# Designing a nanobody against bacterial thioredoxin

The target is a bacterial thioredoxin, a small protein that reduces disulfide bonds in other proteins. The site of interest consists mostly of loops around its pair of cysteines.

Target sequence: MATKKQFSNFQELLSGSELPTLVDFYAPWCGPCQVMGPILEQVNAQMKEKLRVVKINTETYPELASQYQIHALPTLVLFKGGQPIDRMEGVMQATQIVQRLQPLVSGKS

Starting nanobody: QLQLVESGGGLVQAGGSMRLSCAASRNVADFVLGWHRQAPGKQRELVAKIDSSGTDYADSVKGRFTISRDNTKNTVYLQMNSLKVEDTAVYYCAAEDLRAQIFYWGQGTQVTVSS

Modelled complex:
């Protein structure tokens, strides 16, 4: 799982996979964000064929953070079809994340 | 949910002073409050923070900047004196809830120091 990714267009990133994308908006200086790292590895392992996990450094991409109104860290946003469909702020446990996301990614939409 | 709104930024001459304010939407007495800044082409850096144990400052601003808070107004301030051109940046108010493990920041206010 990449912790920082260079790319020229966020929409190209989202469209590069048929799977829904869980985006972790974080900052390197953010203590709670570091706690989220291992948790997201567990989520990724449990949902690998149903979900893609991507991390976005808000220091590198401040315009993107502003576009999605990211005012708290860490913030997870689930994208499906290029659109944000769910949002979670603050540290959550892997089981809570999986339980919340399972019905959203298991579907035919 | 916590919203932070910065105010007080603008244009100021080198050597001048400016005070930034940040209003929180609810009680932040138990939070770590702070100010960060991001200059053009630079990474965001911590400028000052204040919590129950005291204050801390970046070396580049020590002696010139003072962070303070008014808990009755849920407001944190940054008094900036002896401003230099290199202090030009967008300044962001920040609040960290250590118990909830969440970090909030505002949308920022521009400070421009001209020579």
């Amino acid at each position: 799982m990449a912790t920082k990714k260079q790319f020229s267009n966020f929409q190209e990133l989202l469209s590069g996979s048929e799977l829904p994308t869980l985006v972790d908006f974080y900052a390197p200086w953010c203590g709670p964000c570091q706690v989220m790292g291992p948790i997201l590895e567990q989520v990724n392992a449990q949902m690998k064929e149903k979900l893609r996990v991507v991390k976005i450094n808000t220091e590198t991409y401040p315009e993107l953070a502003s576009q999605y109104q990211i005012h708290a860290l860490p913030t997870l946003v689930l994208f499906k079809g290029g659109q944000p469909i769910d949002r979670m702020e603050g540290v959550m446990q892997a089981t809570q994340i999986v339980q919340r996301l399972q019905p959203l990614v298991s579907g035919k939409s | 949910q916590l919203q932070l709104v910065e105010s007080g930024g603008g244009l100021v001459q080198a050597g001048g002073s400016m005070r930034l304010s940040c209003a929180a939407s609810r009680n932040v007495a138990d939070f770590v409050l702070g100010w960060h800044r991001q200059a053009p082409g630079k990474q965001r850096e911590l400028v000052a923070k204040i919590d129950s144990s005291g204050t801390d400052y970046a070396d580049s601003v020590k002696g010139r900047f003072t962070i303070s808070r008014d808990n009755t107004k849920n407001t944190v301030y940054l008094q900036m004196n002896s401003l230099k051109v290199e202090d030009t940046a967008v300044y962001y108010c920040a609040a960290e809830d250590l118990r909830a493990q969440i970090f909030y920041w505002g949308q920022g206010t521009q400070v421009t120091v001209s020579s």

Residues are numbered sequentially along each chain, without an antibody numbering scheme. All structures and outcomes here come from computed predictions rather than measurements.

At the start, the nanobody relies mainly on its CDR3 loop. Its E96 rests on target P32, I102 on target A72, E89 and G90, and Y104 on target A72. Q101 touches target V91 and shares a backbone hydrogen bond with it, while F103 touches target W29 and forms a backbone bond with target L73.

From the framework, R44 meets target W29 and E59. W105 lies against target W29, T58 and L73 and forms a backbone bond with target H71.

Every mutation is in the nanobody. Each design is built from and compared with the template, meaning the best design so far.

## CDR3 along target P32, A72 and V91

What happens when E96I is combined with Y104V?

Predicted affinity falls. In the template, E96 touches target P32 and Y104 touches target A72. The mutant cannot be placed reliably on the target, so its contacts offer no explanation.

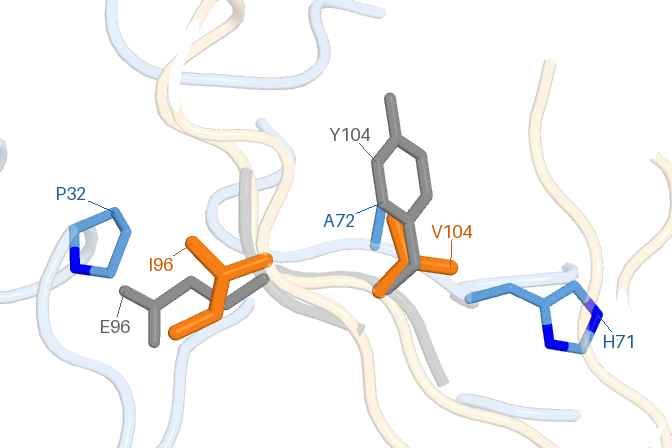
E96I and Y104V near target P32, H71 and A72, with old side chains in gray, new ones in orange and target residues in blue. Here and below, any dashes link polar atoms that lie close in one sampled model; a bond that most other predictions lack is treated as absent in the text.

How does the nanobody respond to E96D with I102V?

Predicted affinity is about the same, and the template stays. Each side chain is one carbon shorter. D96 only grazes target P32, and V102 keeps target G90 while losing A72 and E89. At this stage, those contacts seem to contribute little.

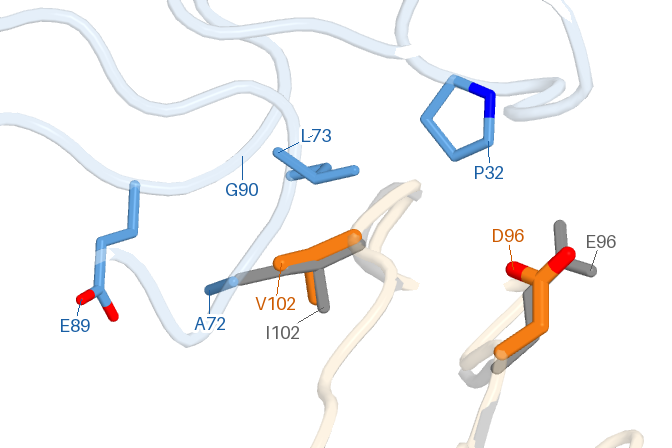
E96D and I102V beside target P32, A72, L73, E89 and G90.

What do Q101W and I102N do together?

They cause a large fall in predicted affinity, and no dependable model of the complex emerges. Tryptophan adds bulk where Q101 meets target V91, and asparagine puts a polar amide where I102 lies against target A72, E89 and G90. Either could be responsible.

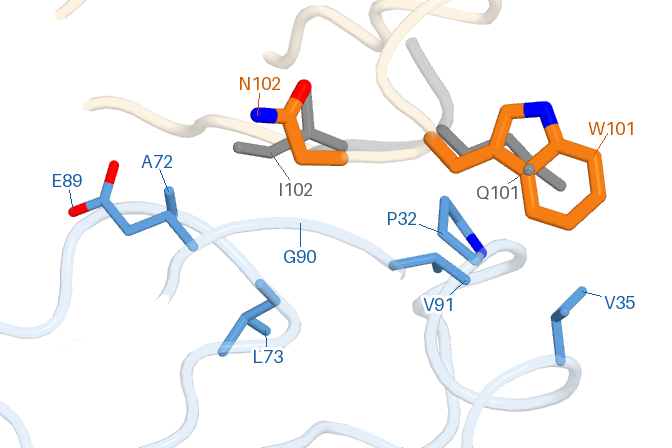
Q101W and I102N among target P32, A72, E89, G90 and V91.

Which way does Q101D with Y104L move the prediction?

Affinity is predicted to fall. The original residues contact target V91 and A72, respectively, but the placement of their replacements is uncertain. The loss cannot be assigned to either mutation alone.

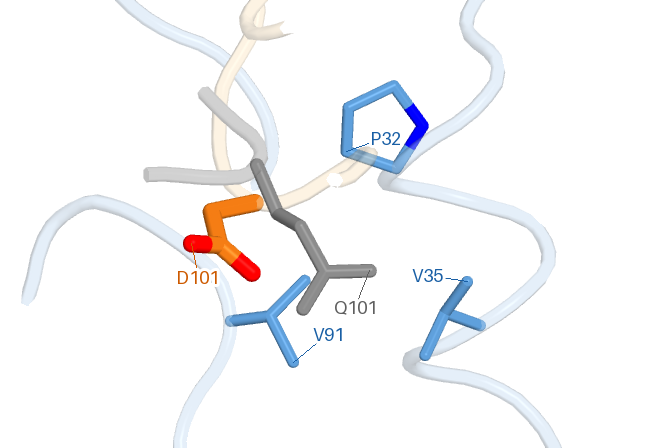
Q101D next to target P32, V35 and V91.

What follows from pairing Q101F with F103M?

Predicted affinity falls here too. The pair adds a ring at the position facing target V91 and removes one from the position facing target W29. Without a trustworthy structure, the cause remains open.

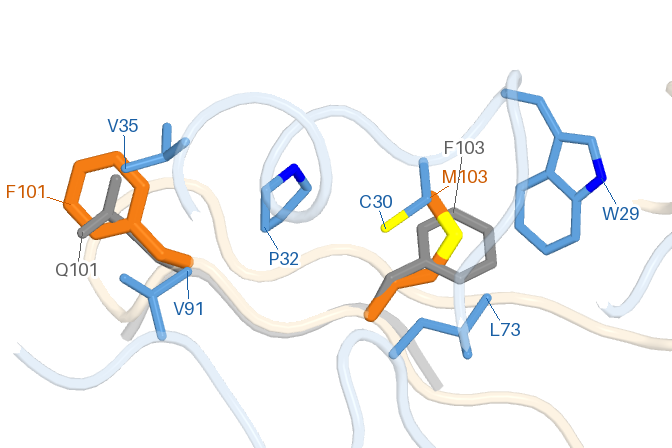
Q101F and F103M with target W29, C30, P32, L73 and V91.

And if Q101F is paired with I102T?

Predicted affinity falls steeply, leaving the starting nanobody as the template. The new contacts are again uncertain. Threonine may be too small and polar to replace isoleucine against target A72, E89 and G90, although Q101F may share the cost.

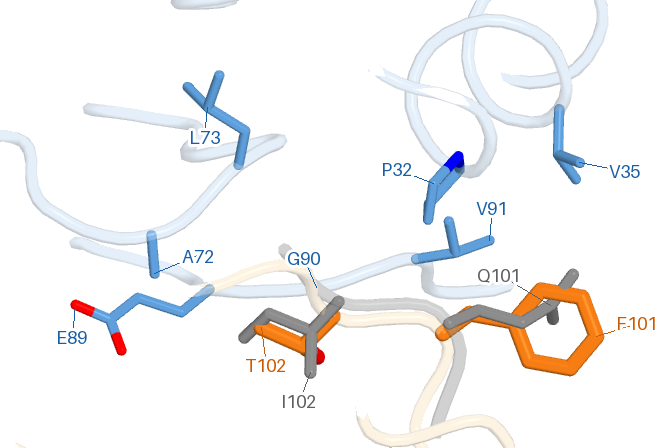
Q101F and I102T near target P32, A72, E89, G90 and V91.

## CDR3 from target V91 across to W29

What is the effect of A100R with Y104L?

Predicted affinity rises, and this design becomes the template. A100 has no steady target contact, whereas R100 brushes target V91. L104 rests on target A72, as the tyrosine does. Nearby, nanobody W105 gains packing against target H71 and A72, while both it and nanobody R44 lose target W29.

Y104L also appears in the less favorable design with Q101D, so the accompanying mutation matters. A positive charge may suit the neighborhood of target E89, though this model shows no salt bridge to it.

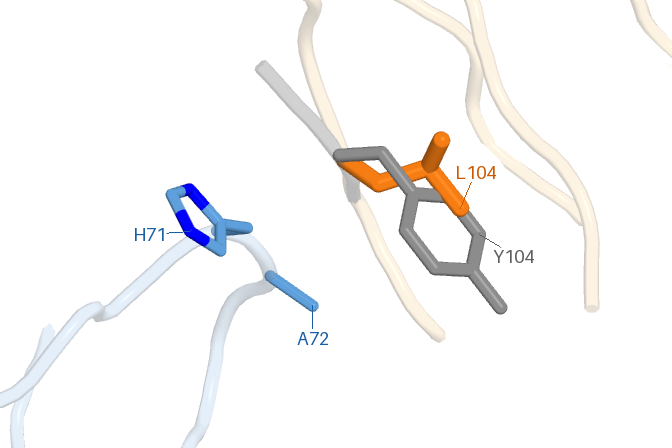
Y104L beside target H71 and A72.

How does this template fare with F103M and L104F?

Predicted affinity rises again, and both mutations are carried forward. M103 retains the contact with target W29 and the backbone bond to target L73, and it also reaches target C30 and P32. A flexible, nonpolar chain plausibly follows this surface better than a rigid ring.

F104 stays on target A72. Nanobody R44 and W105 regain target W29, although W105 loses its backbone bond to target H71. The credit belongs to the pair, especially since F103M brings no gain alongside Q101F.

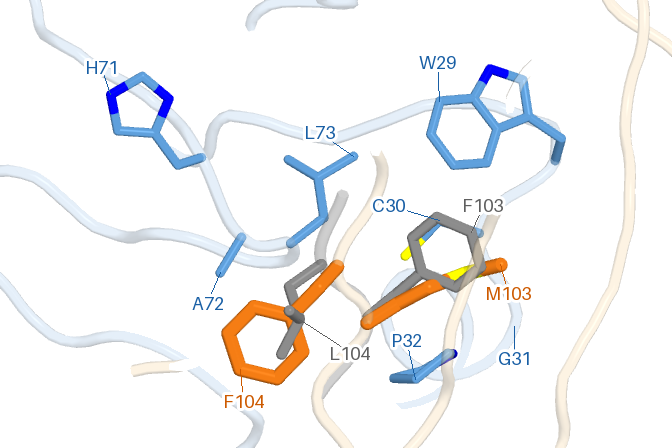
F103M and L104F against target W29, C30, P32, H71, A72 and L73.

What comes of introducing Q101D and I102T?

The result is a large fall in predicted affinity. D101 preserves glutamine's packing and backbone bond with target V91, but T102 touches only target G90, giving up A72 and E89. Lost nonpolar packing is one likely cost, and the added negative charge may be another.

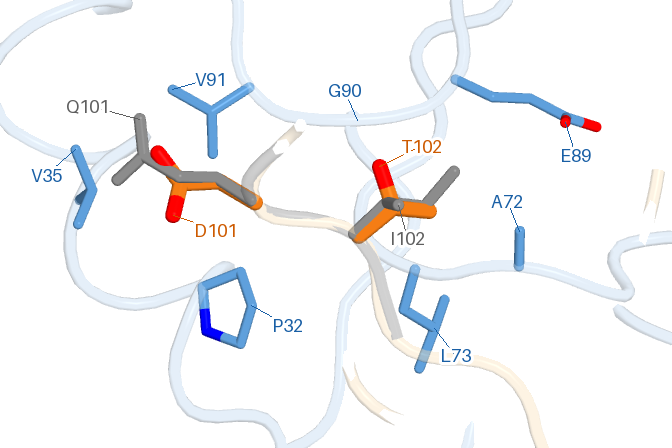
Q101D and I102T with target A72, L73, E89, G90 and V91.

Where do Q101L and M103F take the design?

Predicted affinity falls sharply. L101 adds contact with target P32 but loses the backbone bond to target V91. F103 remains on target W29 and packs against L73, yet it misses target C30 and P32, both of which methionine reaches.

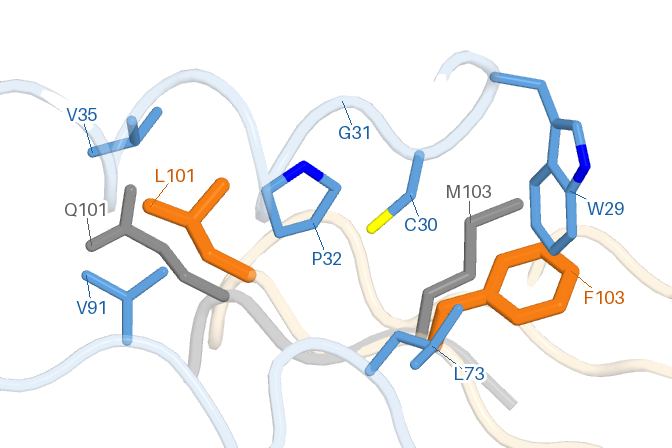
Q101L and M103F near target W29, C30, P32, L73 and V91.

What if Q101L comes with M103I?

Predicted affinity holds about level, and the template is retained. L101 keeps the backbone bond to target V91 and adds target P32 and V35. I103 touches target W29, C30 and L73, though not P32.

This design differs from the previous one only at position 103, so in this setting isoleucine is strongly favored over phenylalanine. The surface around target C30 appears to prefer an aliphatic side chain.

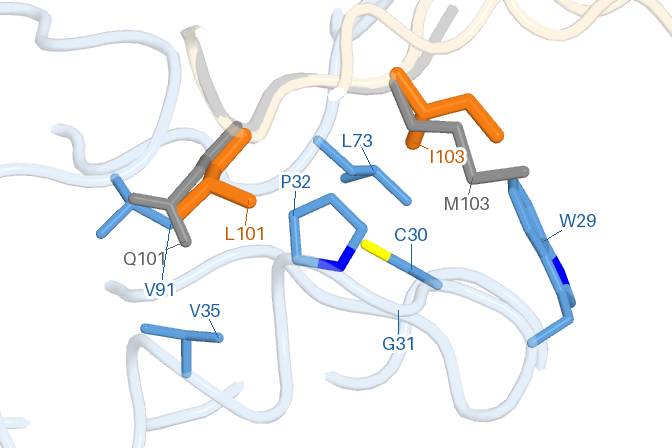
Q101L and M103I near target W29, C30, P32, V35, L73 and V91.

## The nanobody loops and the surface from target E89 to P32

What results from F31W, in CDR1, together with I102L?

Predicted affinity rises, making this the new template. Neither phenylalanine nor tryptophan at nanobody position 31 has a steady target contact. L102 keeps target A72, E89 and G90 and adds L73, perhaps because leucine branches farther from the backbone.

Nanobody R100 now forms a salt bridge with target E89 and a backbone bond with target V91, while Q101 loses its own bond to that residue. These changes point toward I102L, but an indirect contribution from F31W cannot be excluded.

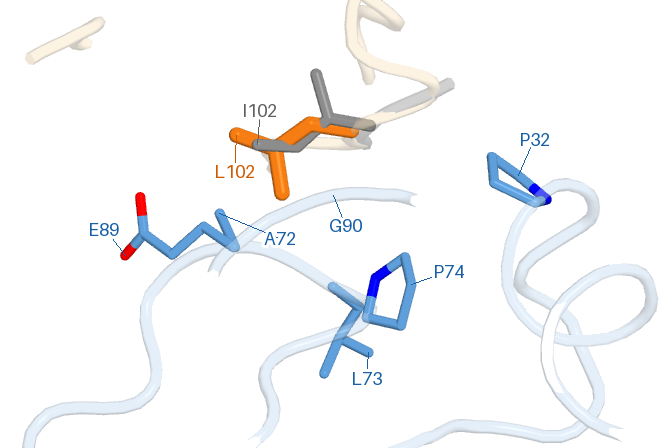
I102L among target A72, L73, P74, E89 and G90.

How do L102T and M103F compare with the template?

They bring a steep fall in predicted affinity. Of leucine's contacts, T102 retains only target G90, and F103 gives up target C30 and P32. The salt bridge from R100 to target E89 also disappears. Nanobody W105 recovers its backbone bond with target H71, which is apparently not enough to compensate.

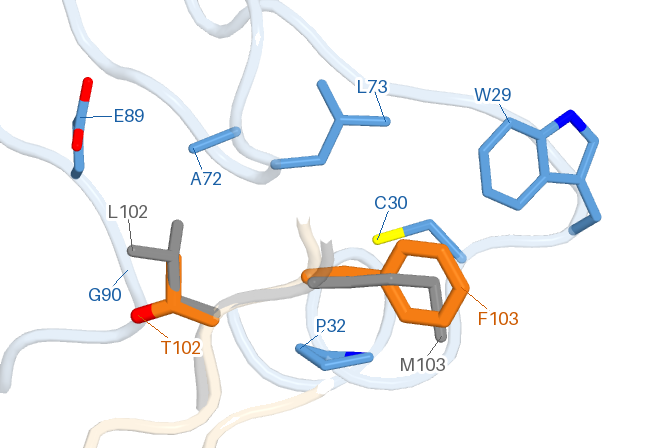
L102T and M103F with target W29, C30, P32, A72, L73, E89 and G90.

What changes with E96Y and R100N?

Predicted affinity falls a long way. Y96 lies on target P32, as the glutamate does. The short, neutral N100 loses both the salt bridge to target E89 and the backbone bond to target V91, and merely skims target G90 and V91. That makes position 100 the likelier cause, although it is not tested alone.

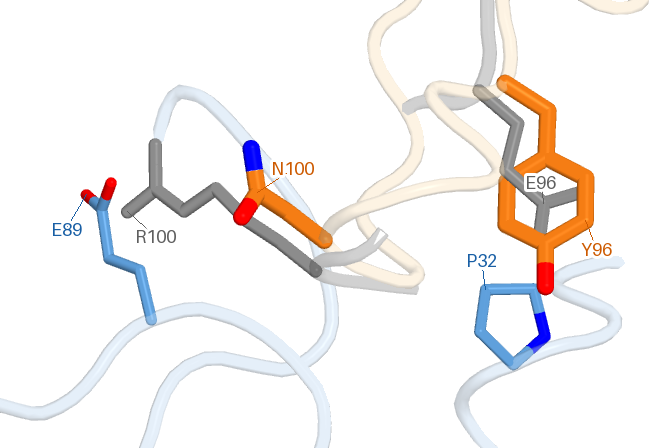
E96Y and R100N beside target P32 and E89.

What does the combination of Q101L and L102V yield?

Predicted affinity falls. L101 gains a backbone bond to target V91, but V102 reaches only target G90, and R100 loses its salt bridge to target E89. Valine is tolerated in place of isoleucine in the starting nanobody, so the cost here may reflect giving up the extra packing and salt bridge that accompany leucine.

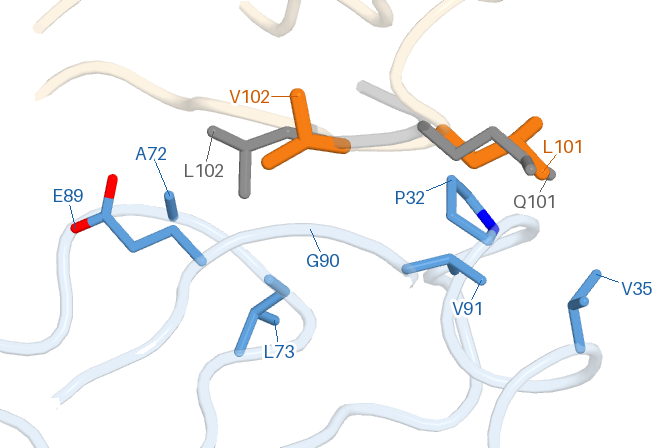
Q101L and L102V near target A72, L73, E89, G90 and V91.

How does Q101L fare alongside M103Y?

There is a large fall in predicted affinity, and the complex cannot be modelled with confidence. In the template, Q101 touches target V91, and M103 fits against target W29, C30 and P32. Since Q101L is tolerated with isoleucine at 103 in an earlier design, tyrosine's bulky ring is the more plausible problem.

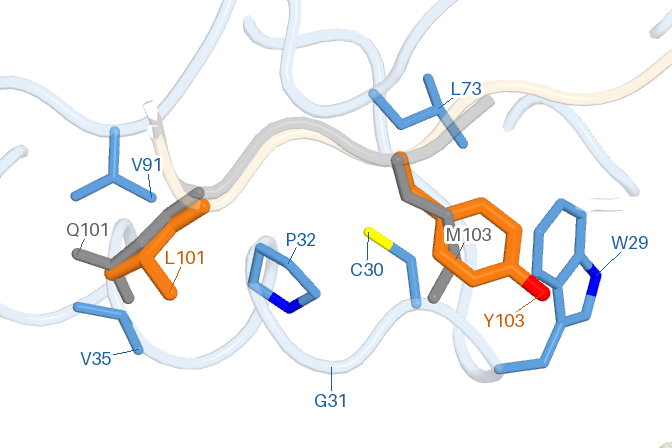
Q101L and M103Y with target W29, C30, P32, L73 and V91.

What happens when R100K accompanies Q101L?

Predicted affinity falls sharply, so the template stands. L101 touches target V91, as glutamine does. K100 keeps the positive charge and the backbone bond to target V91, but it makes no salt bridge with target E89. Arginine's longer reach and broad guanidinium group may matter, though the bridge is also lost in the design pairing Q101L with L102V.

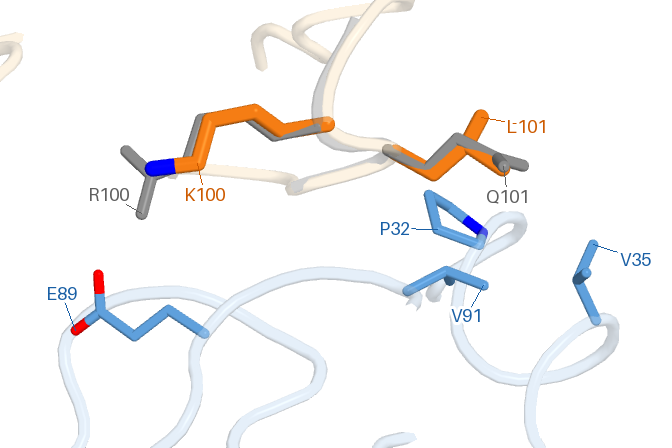
R100K and Q101L beside target P32, V35, E89 and V91.

## The whole interface

The best design overall is the template formed by adding F31W and I102L. Relative to the start, it carries F31W, A100R, I102L, F103M and Y104F. Its predicted affinity is far higher, and its interface is modelled with confidence.

Final sequence: QLQLVESGGGLVQAGGSMRLSCAASRNVADWVLGWHRQAPGKQRELVAKIDSSGTDYADSVKGRFTISRDNTKNTVYLQMNSLKVEDTAVYYCAAEDLRRQLMFWGQGTQVTVSS

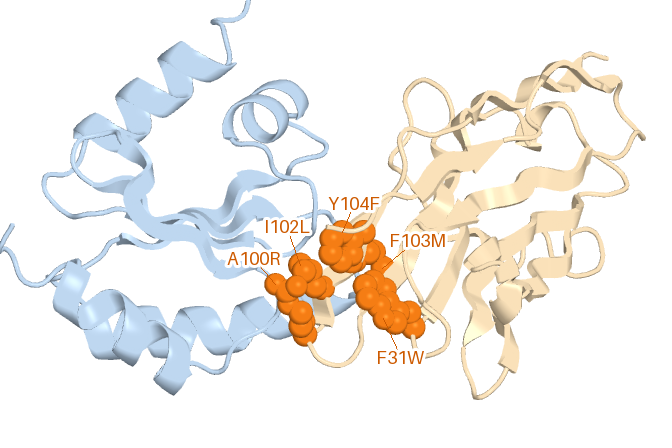
The final complex, with the target in pale blue, the nanobody in pale orange and side chains that differ from the start as orange spheres.

The predictions favor an interface carried by nanobody positions 100 to 105, held by backbone hydrogen bonds to target V91 and L73. Around this stretch, nanobody E96 touches target P32, framework H36 and R44 lie against target W29, and R44 forms a salt bridge with target E59.

Because the mutations come in pairs, most individual preferences are inferences. The favored choices are arginine at 100 to pair with target E89, and leucine at 102 to span target A72, L73, E89 and G90. Position 103 suits methionine, or possibly isoleucine, against target W29 and C30. Glutamine serves at 101, a large nonpolar residue at 104 covers target A72, and the unchanged W105 packs across target W29, H71, A72 and L73.

The predictions disfavor small or polar residues in place of leucine at 102, aromatic rings at 103, and changes that break the salt bridge to target E89. Designs with aspartate or an aromatic residue at 101 also consistently have lower predicted affinity.